User: Here are the sequences.

The target, a DUF1540 domain-containing protein from unclassified Candidatus Epulonipiscium (possibly a single domain of it): MPRLICNVDTCGHHYDSLCGLNSIGITGSSATTDSETKCSNFITYAGASNSMTGGSLNLDVQCQAVNCTHNERQKCQADFISIAGINAFTESDTECSGFCPK

The starting antibody Fv: VH: QVQLQQSGAELARPGASVKLSCKASGYTFTDLNISWVKQRTGQGLEWIGENAIIFGWIYHNEKFRGKATLTADKSSSTAYVQLSSLTSEDSAVYFCARLHNEYALDYWGQGTLVTVSA VL: DVLMTQTPLSLPVSLGDQASISCRSSQSLLDSDGDNLLEWYLQKPGQSPKLLIYKASNRFSGVPDRFSGSGSGTDFTLKISRVEAEDLGVYYCFQNRYLPVTFGGGTKLEIK

Computed backbone of the complex, before any changes:
């Protein structure tokens, strides 16, 4: 499970650069660049926390971007990743900055 | 071989600031994170925070937010912690340690003693 | 914060004895990959901490096989099968799952 930083400060699951979910989805099955990926869990209202005492540093990342070198059977195997999209209005304004094309 | 070389001991007055350094060698500095750990004399270990150097992001322990400022200089492979508004409670040894996602804090610096006295 | 409770606080031994140190967390450290994000460190007098065990049960490079870690979820144990003089010092458990990451209070292994 990668150690994840989330820069999407407008997302309802975001707090202190962590994600409050236990698992997220990255879409973009045809992606060839990081800008063609997106976080499918982006929401504009307050969301559920995945931690009772703070935030989980590592997160399960399910990934459709099969052209990424970190994707193994639709699961992210990177050590460290970042989700970008400061001031995102929709999930299309988000991206996986850890995307590394084959 | 991996090494983290820390700066020398600091003697400071209450209310002052000090900046401690941790120079990394033997690996690519931006590939891994640097954590900082405090140990008061005869006491346990306290995690201060972690610099996610490749992303330029700081994971904070809320107890140290405002007290400790973590920075890094990629060109010199050096991580820093600045301690502000020093009190006697800040007298401690400060360690840097490399954070590896699999092994955790796998290599540590030698520590820097900070002494705060009137 | 995740509270890490170590017992005992002090563990006097004779050289050659088996030693056992307990660490309990206030939350499960087991992630969805099946890894327990729990480490053990040894700090010898006047030295920096050194990593012994990662992911609850894996020995770090160069750590003698007399050290073994076990446990899952909230309950973890470090065992030393035959204590040597170089093993004396303070042992810390550390959880690396939840922010802020936290150390246990330490267990001092010392000569009887």
């Amino acid at each position: 499970m990668p150690r994840l930083i989330c820069n999407v400060d407008t997302c309802g699951h975001h707090y202190d650069s962590l994600c409050g979910l236990n698992s997220i989805g990255i879409t973009g099955s045809s992606a060839t660049t990081d800008s063609e990926t997106k976080c499918s869990n982006f929401i504009t209202y307050a969301g559920a926390s995945n931690s009772m005492t703070g935030g989980s540093l590592n997160l399960d990342v399910q990934c459709q971007a099969v052209n990424c070198t970190h994707n193994e059977r639709q699961k992210c195997q990177a050590d460290f990743i970042s989700i970008a999209g400061i001031n995102a209005f929709t999930e299309s304004d988000t991206e996986c900055s850890g995307f590394c094309p084959k | 071989q991996v090494q983290l070389q820390q700066s020398g001991a600091e003697l400071a007055r209450p209310g002052a600031s000090v900046k401690l350094s941790c120079k990394a060698s033997g690996y690519t500095f931006t590939d891994l994170n640097i954590s900082w750990v405090k140990q008061r004399t005869g006491q346990g270990l306290e995690w201060i925070g972690e610099n996610a150097i490749i992303f330029g992001w700081i994971y904070h322990n809320e107890k140290f937010r405002g007290k400790a400022t973590l920075t890094a200089d990629k060109s010199s492979s050096t991580a820093y912690v600045q301690l502000s508004s020093l009190t006697s409670e800040d007298s401690a040894v400060y360690f840097c340690a490399r954070l590896h996602n699999e092994y955790a804090l796998d290599y540590w610096g030698q520590g820097t003693l900070v002494t705060v006295s009137a | 914060d995740v509270l890490m409770t170590q017992t005992p606080l002090s563990l006097p031994v004779s050289l050659g004895d088996q030693a056992s140190i307990s660490c309990r967390s206030s939350q499960s450290l087991l992630d969805s990959d099946g890894d327990n994000l729990l480490e053990w460190y040894l700090q010898k007098p006047g030295q920096s901490p050194k990593l012994l065990i990662y992911k609850a049960s894996n020995r770090f490079s160069g750590v003698p096989d007399r050290f073994s870690g076990s446990g899952s979820g909230t309950d973890f144990t470090l065992k030393i099968s035959r204590v040597e003089a170089e093993d004396l010092g303070v042992y810390y458990c550390f959880q690396n799952r939840y922010l802020p990451v936290t150390f246990g209070g330490g267990t001092k292994l010392e000569i009887k």

Where is the site?

Expert: It spans the target's strands at Arg3 to Ile5 and Phe80 to Ser82, and nearby loops including Tyr15 to Leu18 and Thr53 to Asn58. H: and L: mark the binder's heavy and light chains, each numbered sequentially rather than by an antibody scheme. Every structure and binding outcome here is computed, and none is measured. The starting antibody, our initial parent sequence, has no reliably predicted position on the target.

User: What does H:p.Glu50Ser do in CDR-H2?

Expert: The mutant scores below the parent sequence. An acid gives way to a small hydroxyl side chain, but neither version docks convincingly, so contacts cannot explain the loss.

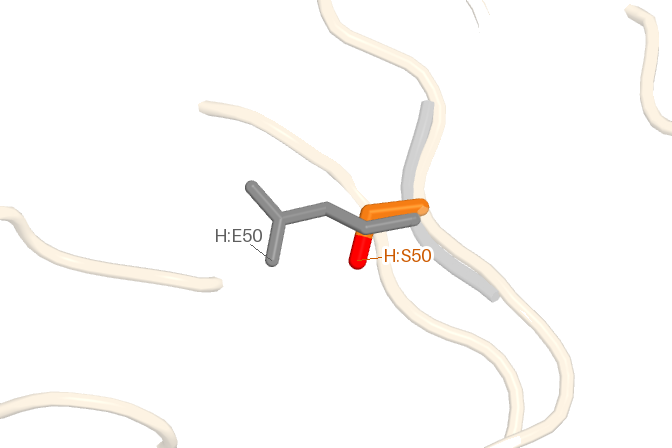
H:p.Glu50Ser, with the old binder overlaid on the new pose, shows the old side chain in gray and the new in orange, while target residues, blue in close-ups, are too distant to appear. Dashes in these pictures mark polar contacts in a single prediction; some don't hold up in repeat predictions, and the text doesn't count them.

User: And H:p.Tyr59Glu/H:p.Leu99Gly, in CDR-H2 and CDR-H3?

Expert: This pair comes out behind in the prediction. It removes an aromatic ring and a hydrophobic side chain together, and the pose stays uncertain.

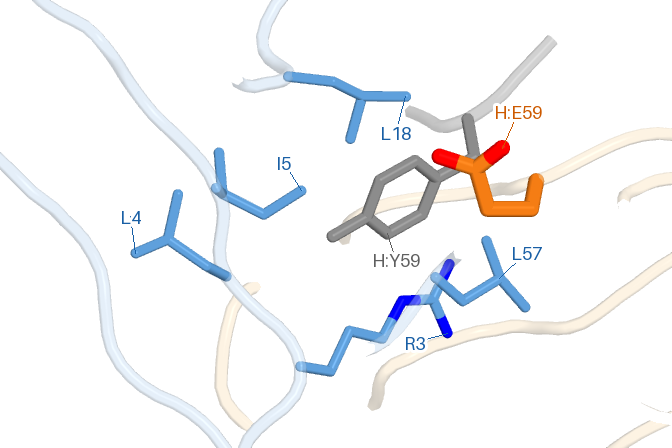
H:p.Tyr59Glu is shown with target Arg3, Leu4, Ile5, Leu18 and Leu57.

User: What about H:p.Leu32Trp/H:p.Asn101Met, in CDR-H1 and CDR-H3?

Expert: It is a poorer predicted binder. The added hydrophobic bulk yields no dependable pose, and the two effects cannot be separated.

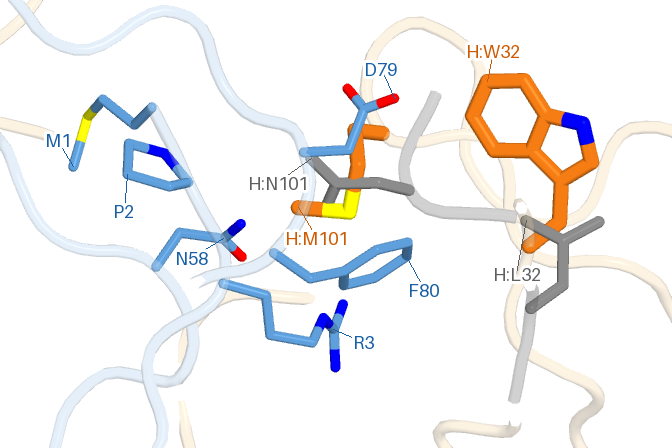
H:p.Leu32Trp/H:p.Asn101Met is shown with target Met1, Pro2, Arg3, Asn58, Asp79 and Phe80.

User: How does H:p.Leu99Ile fare?

Expert: The modelled interaction gets weaker. Isoleucine only moves the side chain's branch closer to the backbone, and there are no trustworthy contacts to interpret.

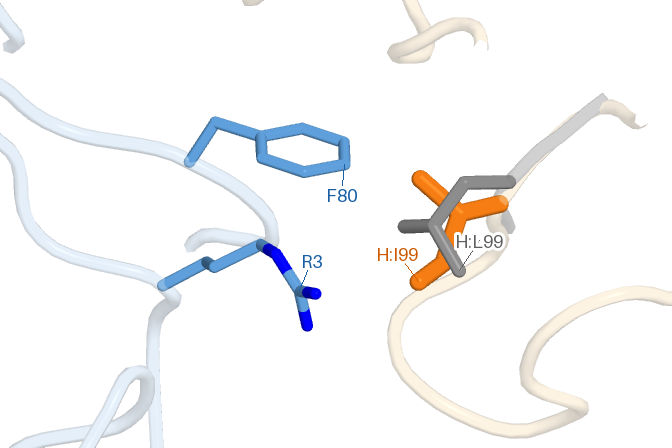
H:p.Leu99Ile is shown with target Arg3 and Phe80.

User: And H:p.Asn33Gln in CDR-H1?

Expert: It scores below the parent sequence. The amide reaches one carbon farther, but with the docking unresolved, the reason is unclear.

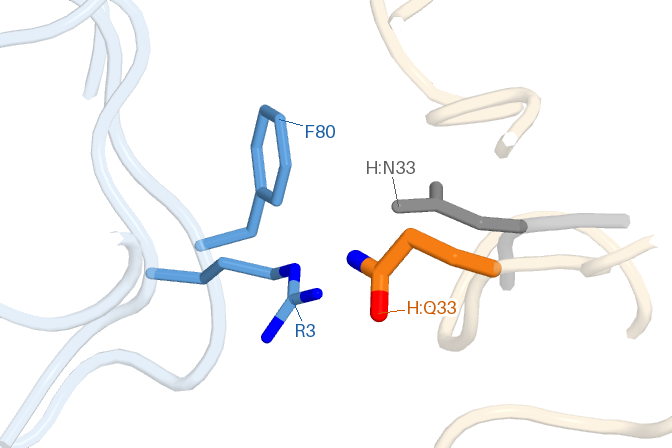
H:p.Asn33Gln is shown with target Arg3 and Phe80.

User: What happens with L:p.Asp33Arg in CDR-L1?

Expert: The charge reversal comes out behind in the prediction. Neither residue can be assigned a target partner with confidence.

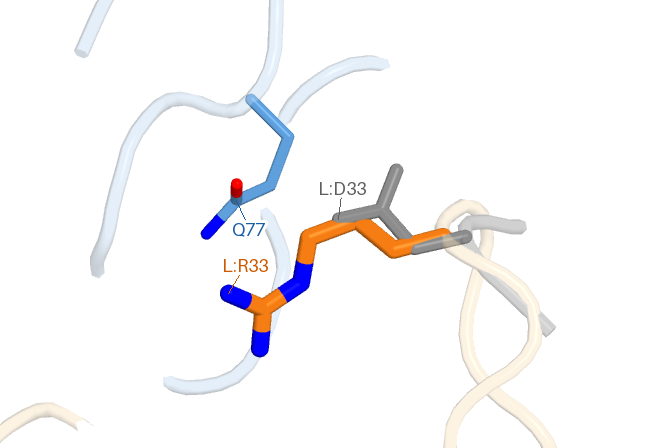
L:p.Asp33Arg is shown near target Gln77, with the old binder overlaid on the new pose.

User: And H:p.Phe55Arg in CDR-H2?

Expert: That makes a poorer predicted binder. A flexible, positive side chain replaces a hydrophobic ring, and the antibody still finds no definite position.

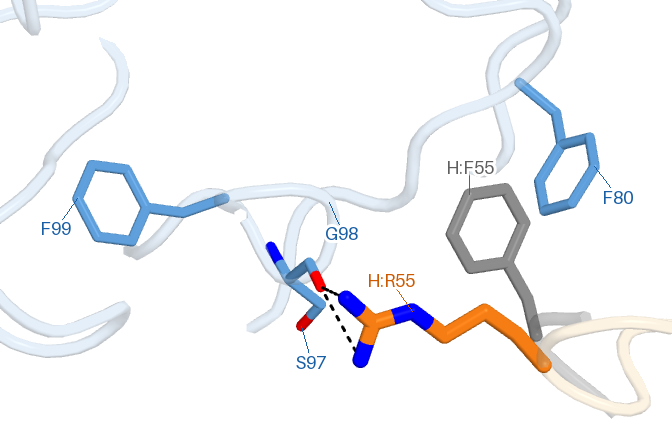
H:p.Phe55Arg is shown near target Phe80, Ser97, Gly98 and Phe99, with the old binder overlaid on the new pose.

User: What about L:p.Asp33Val/L:p.Asn96Trp, in CDR-L1 and CDR-L3?

Expert: The modelled interaction weakens. Both polar residues become hydrophobic without settling the pose, so the starting antibody remains the parent sequence.

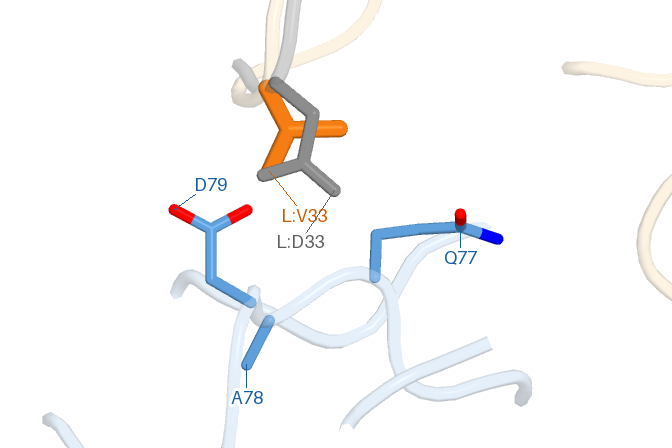
L:p.Asp33Val is shown near target Gln77, Ala78 and Asp79, with the old binder overlaid on the new pose.

User: And H:p.Phe55Tyr/H:p.Leu99Phe?

Expert: This mutant is a far better predicted binder and becomes the parent sequence. A confident pose now appears. H:Tyr55 lies against target Ile5, Phe80, Ile81 and Ser82 and hydrogen-bonds to the Phe80 backbone, while H:Phe99 rests against target Arg3 and Phe80.

Flat rings suit both an aromatic neighbor and the long arm of arginine, so enclosing target Phe80 plausibly anchors the antibody. Neither replacement can take the credit alone.

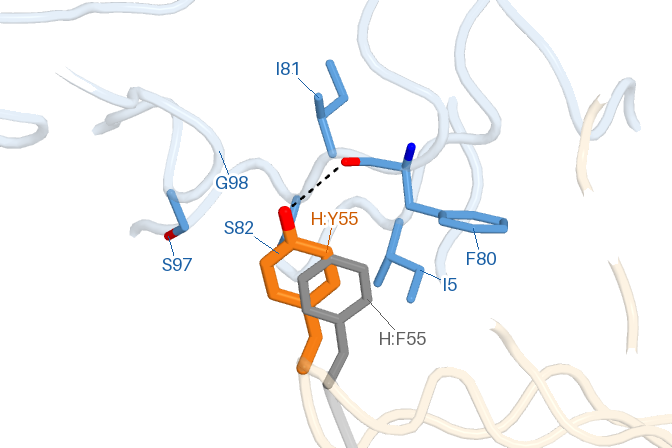
H:p.Phe55Tyr is shown with target Ile5, Phe80, Ile81, Ser82, Ser97 and Gly98.

User: What does L:p.Arg97Gln/L:p.Tyr98Gln do in CDR-L3?

Expert: It scores far below the parent sequence, and the pose becomes unreliable again. In the parent sequence, L:Arg97 makes a backbone-to-backbone hydrogen bond with target Leu57, and L:Tyr98 covers target Gly55 and Ser56. Glutamine could make the same backbone bond, so losing the ring or altering the loop's shape are possible causes.

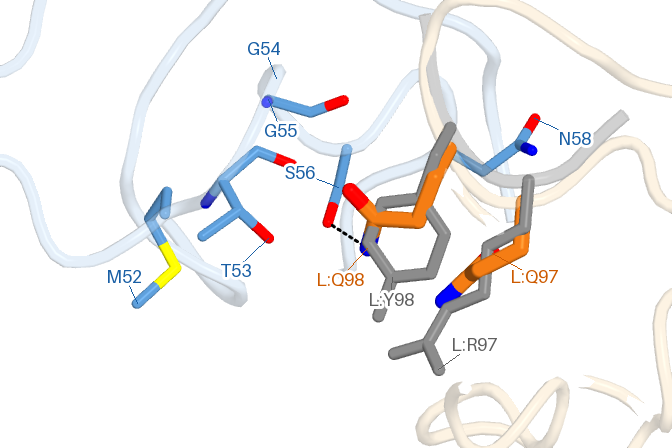
L:p.Arg97Gln/L:p.Tyr98Gln is shown with target Met52 to Ser56 and Asn58.

User: And H:p.Tyr55Asn/L:p.Leu99Tyr?

Expert: The modelled interaction gets much weaker, with no credible pose left. H:Tyr55 had been lying along target Phe80 to Ser82. L:Leu99, in CDR-L3, had been touching target Leu18 and Leu57 while bonding to Gly55 backbone to backbone. Asparagine may be too short for the first patch, tyrosine too large for the second, or both.

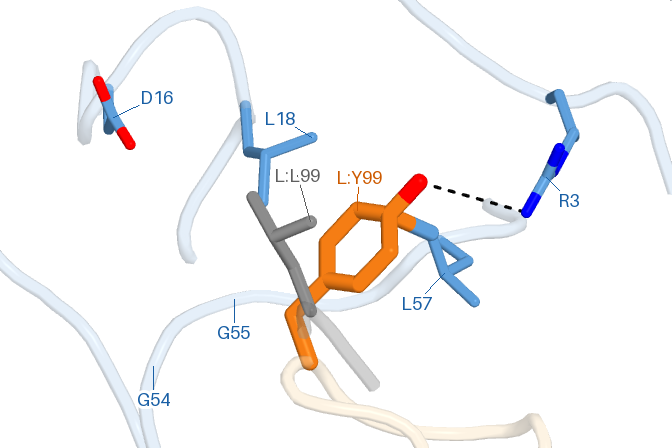
L:p.Leu99Tyr is shown with target Arg3, Asp16, Leu18, Gly54, Gly55 and Leu57.

User: How about L:p.Val101Pro, also in CDR-L3?

Expert: It comes out ahead in the prediction and is carried forward. Valine only grazes target Arg3 and Leu57, whereas proline sits snugly against Leu57. Its nonpolar ring suits leucine and may also stiffen the loop. As the only replacement, it accounts for the gain.

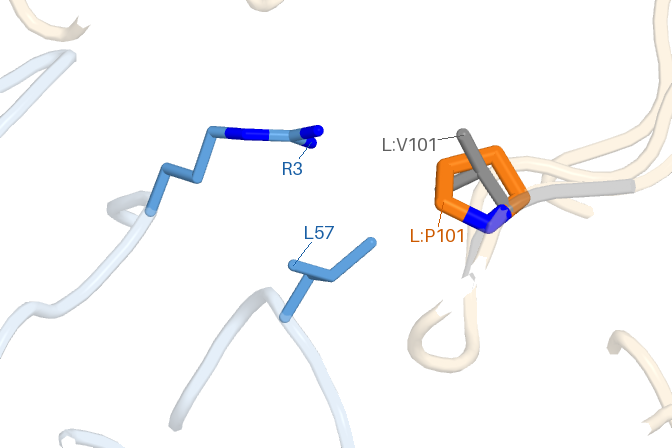
L:p.Val101Pro is shown with target Arg3 and Leu57.

User: And H:p.Leu32Tyr/H:p.Trp57Gly, in CDR-H1 and CDR-H2?

Expert: The modelled interaction gets stronger, and both replacements join the parent sequence. Yet both positions lose contact: H:Tyr32 only brushes target Phe80, where leucine packed, and H:Gly57 keeps little of tryptophan's contact with target Ile5 and Ser17. Meanwhile, H:Ala52 now packs against target Ile5. Removing the large ring may let CDR-H2 settle differently, though the pair leaves that unproven.

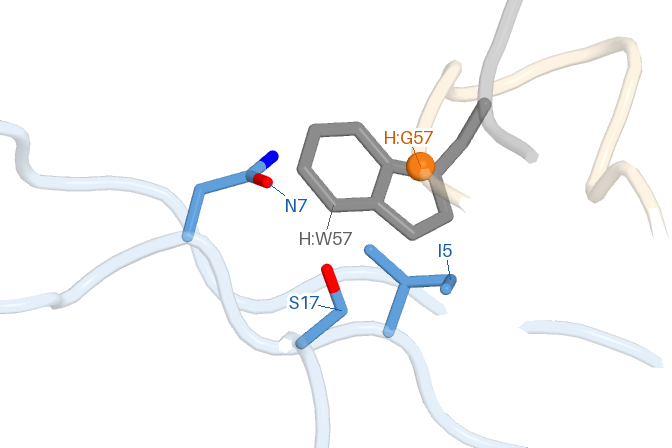
H:p.Trp57Gly is shown with target Ile5, Asn7 and Ser17.

User: What about H:p.Tyr59Ile/L:p.Asn96Phe?

Expert: The mutant scores below the parent sequence. Isoleucine keeps H:Tyr59's contact with target Ile5 and Leu18, but loses target Leu57 and the hydrogen bond to the target's Leu4 backbone. L:Phe96, like the asparagine, merely skims target Arg3, Leu57 and Asn58.

Elsewhere, H:His60 gains a hydrogen bond to target Asp16, while H:Asn101 loses its packing with target Phe80 and L:Leu99 with target Leu18. Tyrosine's reach and hydroxyl probably matter, which fits the earlier glutamate mutant, although both tests included another replacement.

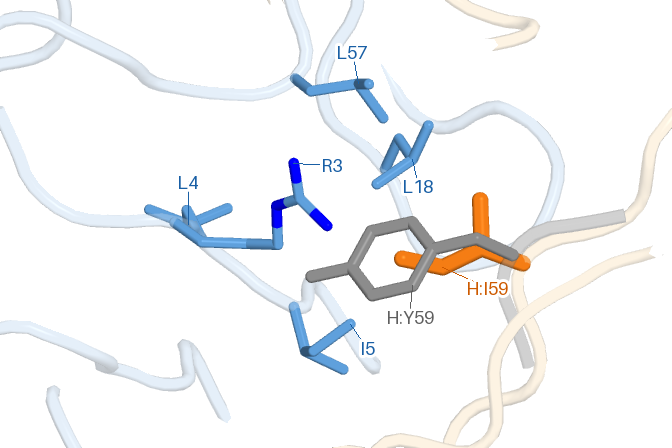
H:p.Tyr59Ile is shown with target Arg3, Leu4, Ile5, Leu18 and Leu57.

User: And H:p.Asp31Glu/H:p.Tyr55Glu, in CDR-H1 and CDR-H2?

Expert: It comes out about level in the prediction, so the parent sequence stays. Either acid at H:31 hardly reaches target Phe80. H:Tyr55 by now packs against target Phe80 to Ser82 and Ser97. Glutamate keeps the strand contacts, trades Ser97 for Ile5, and hydrogen-bonds to the side chain and backbone of Ser82. Those bonds may compensate for the ring, which appears dispensable in this setting.

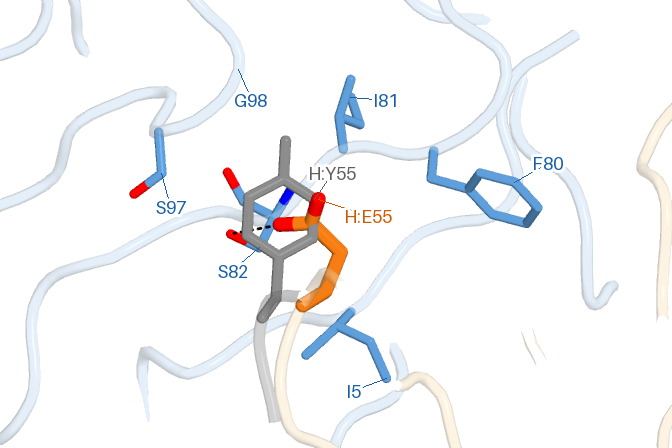
H:p.Tyr55Glu is shown with target Ile5, Phe80, Ile81, Ser82, Ser97 and Gly98.

User: What does H:p.Ile54Lys/L:p.Leu99Ala do?

Expert: It is a better predicted binder and is kept. Neither residue at H:54, in CDR-H2, contacts the target consistently. L:Ala99 retains the backbone bond to target Gly55 and the packing with Leu57, but gives up Leu18 and the backbone bond to Gly54.

Elsewhere, H:Ile58 gains a backbone hydrogen bond to target Ser17 and H:Tyr59 packs against target Leu4, while H:Asn101 loses its packing with target Phe80 and L:Tyr98 with target Gly54. A smaller residue at L:99 may let the interface shift, consistent with the setback in the tyrosine mutant, but the lysine could also contribute.

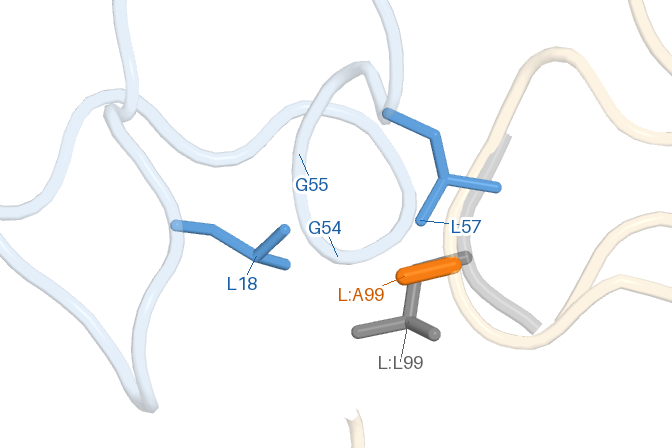
L:p.Leu99Ala is shown with target Leu18, Gly54, Gly55 and Leu57.

User: Which design is best overall?

Expert: That last mutant, which has a confident modelled interface and is a far better predicted binder than the start. It carries H:p.Leu32Tyr/H:p.Ile54Lys/H:p.Phe55Tyr/H:p.Trp57Gly/H:p.Leu99Phe/L:p.Leu99Ala/L:p.Val101Pro.

Its sequence is: VH: QVQLQQSGAELARPGASVKLSCKASGYTFTDYNISWVKQRTGQGLEWIGENAIKYGGIYHNEKFRGKATLTADKSSSTAYVQLSSLTSEDSAVYFCARFHNEYALDYWGQGTLVTVSA VL: DVLMTQTPLSLPVSLGDQASISCRSSQSLLDSDGDNLLEWYLQKPGQSPKLLIYKASNRFSGVPDRFSGSGSGTDFTLKISRVEAEDLGVYYCFQNRYAPPTFGGGTKLEIK

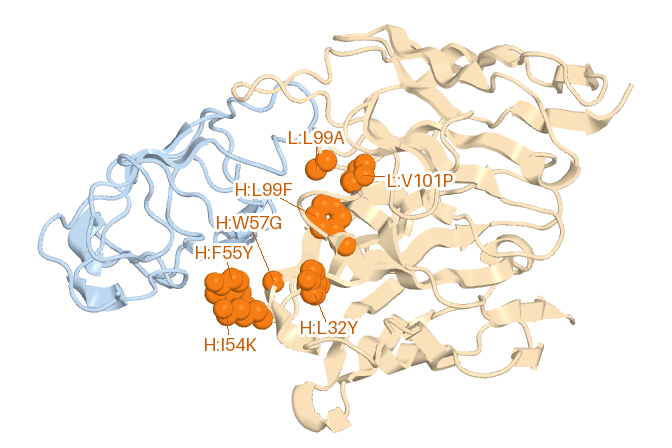
The whole final complex shows the target in pale blue, the binder in pale orange and the side chains that differ from the start as orange spheres.

User: So what does this target want from a binder?

Expert: The predictions favor surrounding target Phe80 with an aromatic ring at H:99, a small amide at H:33, and tyrosine at H:55, where glutamate also seems tolerated. They favor tyrosine at H:59, reaching target Leu4, Ile5, Leu18 and Leu57. In CDR-L3, they favor L:Arg97 and L:Ala99 pairing with the backbone of the target's Gly55 to Leu57 loop, L:Tyr98 against target Ser56, and L:Pro101 against target Leu57.

Polar contacts complete the modelled interface. H:Glu50, L:Asp33 and framework H:Arg65 form salt bridges with target Arg3, Lys75 and Asp16, respectively, and H:Asn101 hydrogen-bonds to target Met1, Asn58 and Asp79. In hindsight, these roles may explain several early losses.

The predictions argue against removing the acids at H:50 and L:33 or putting arginine at H:55. With less certainty, since the evidence comes from paired replacements, they also disfavor bulky rings at H:57 and L:99, asparagine at H:55, and giving up H:Tyr59 or L:Tyr98.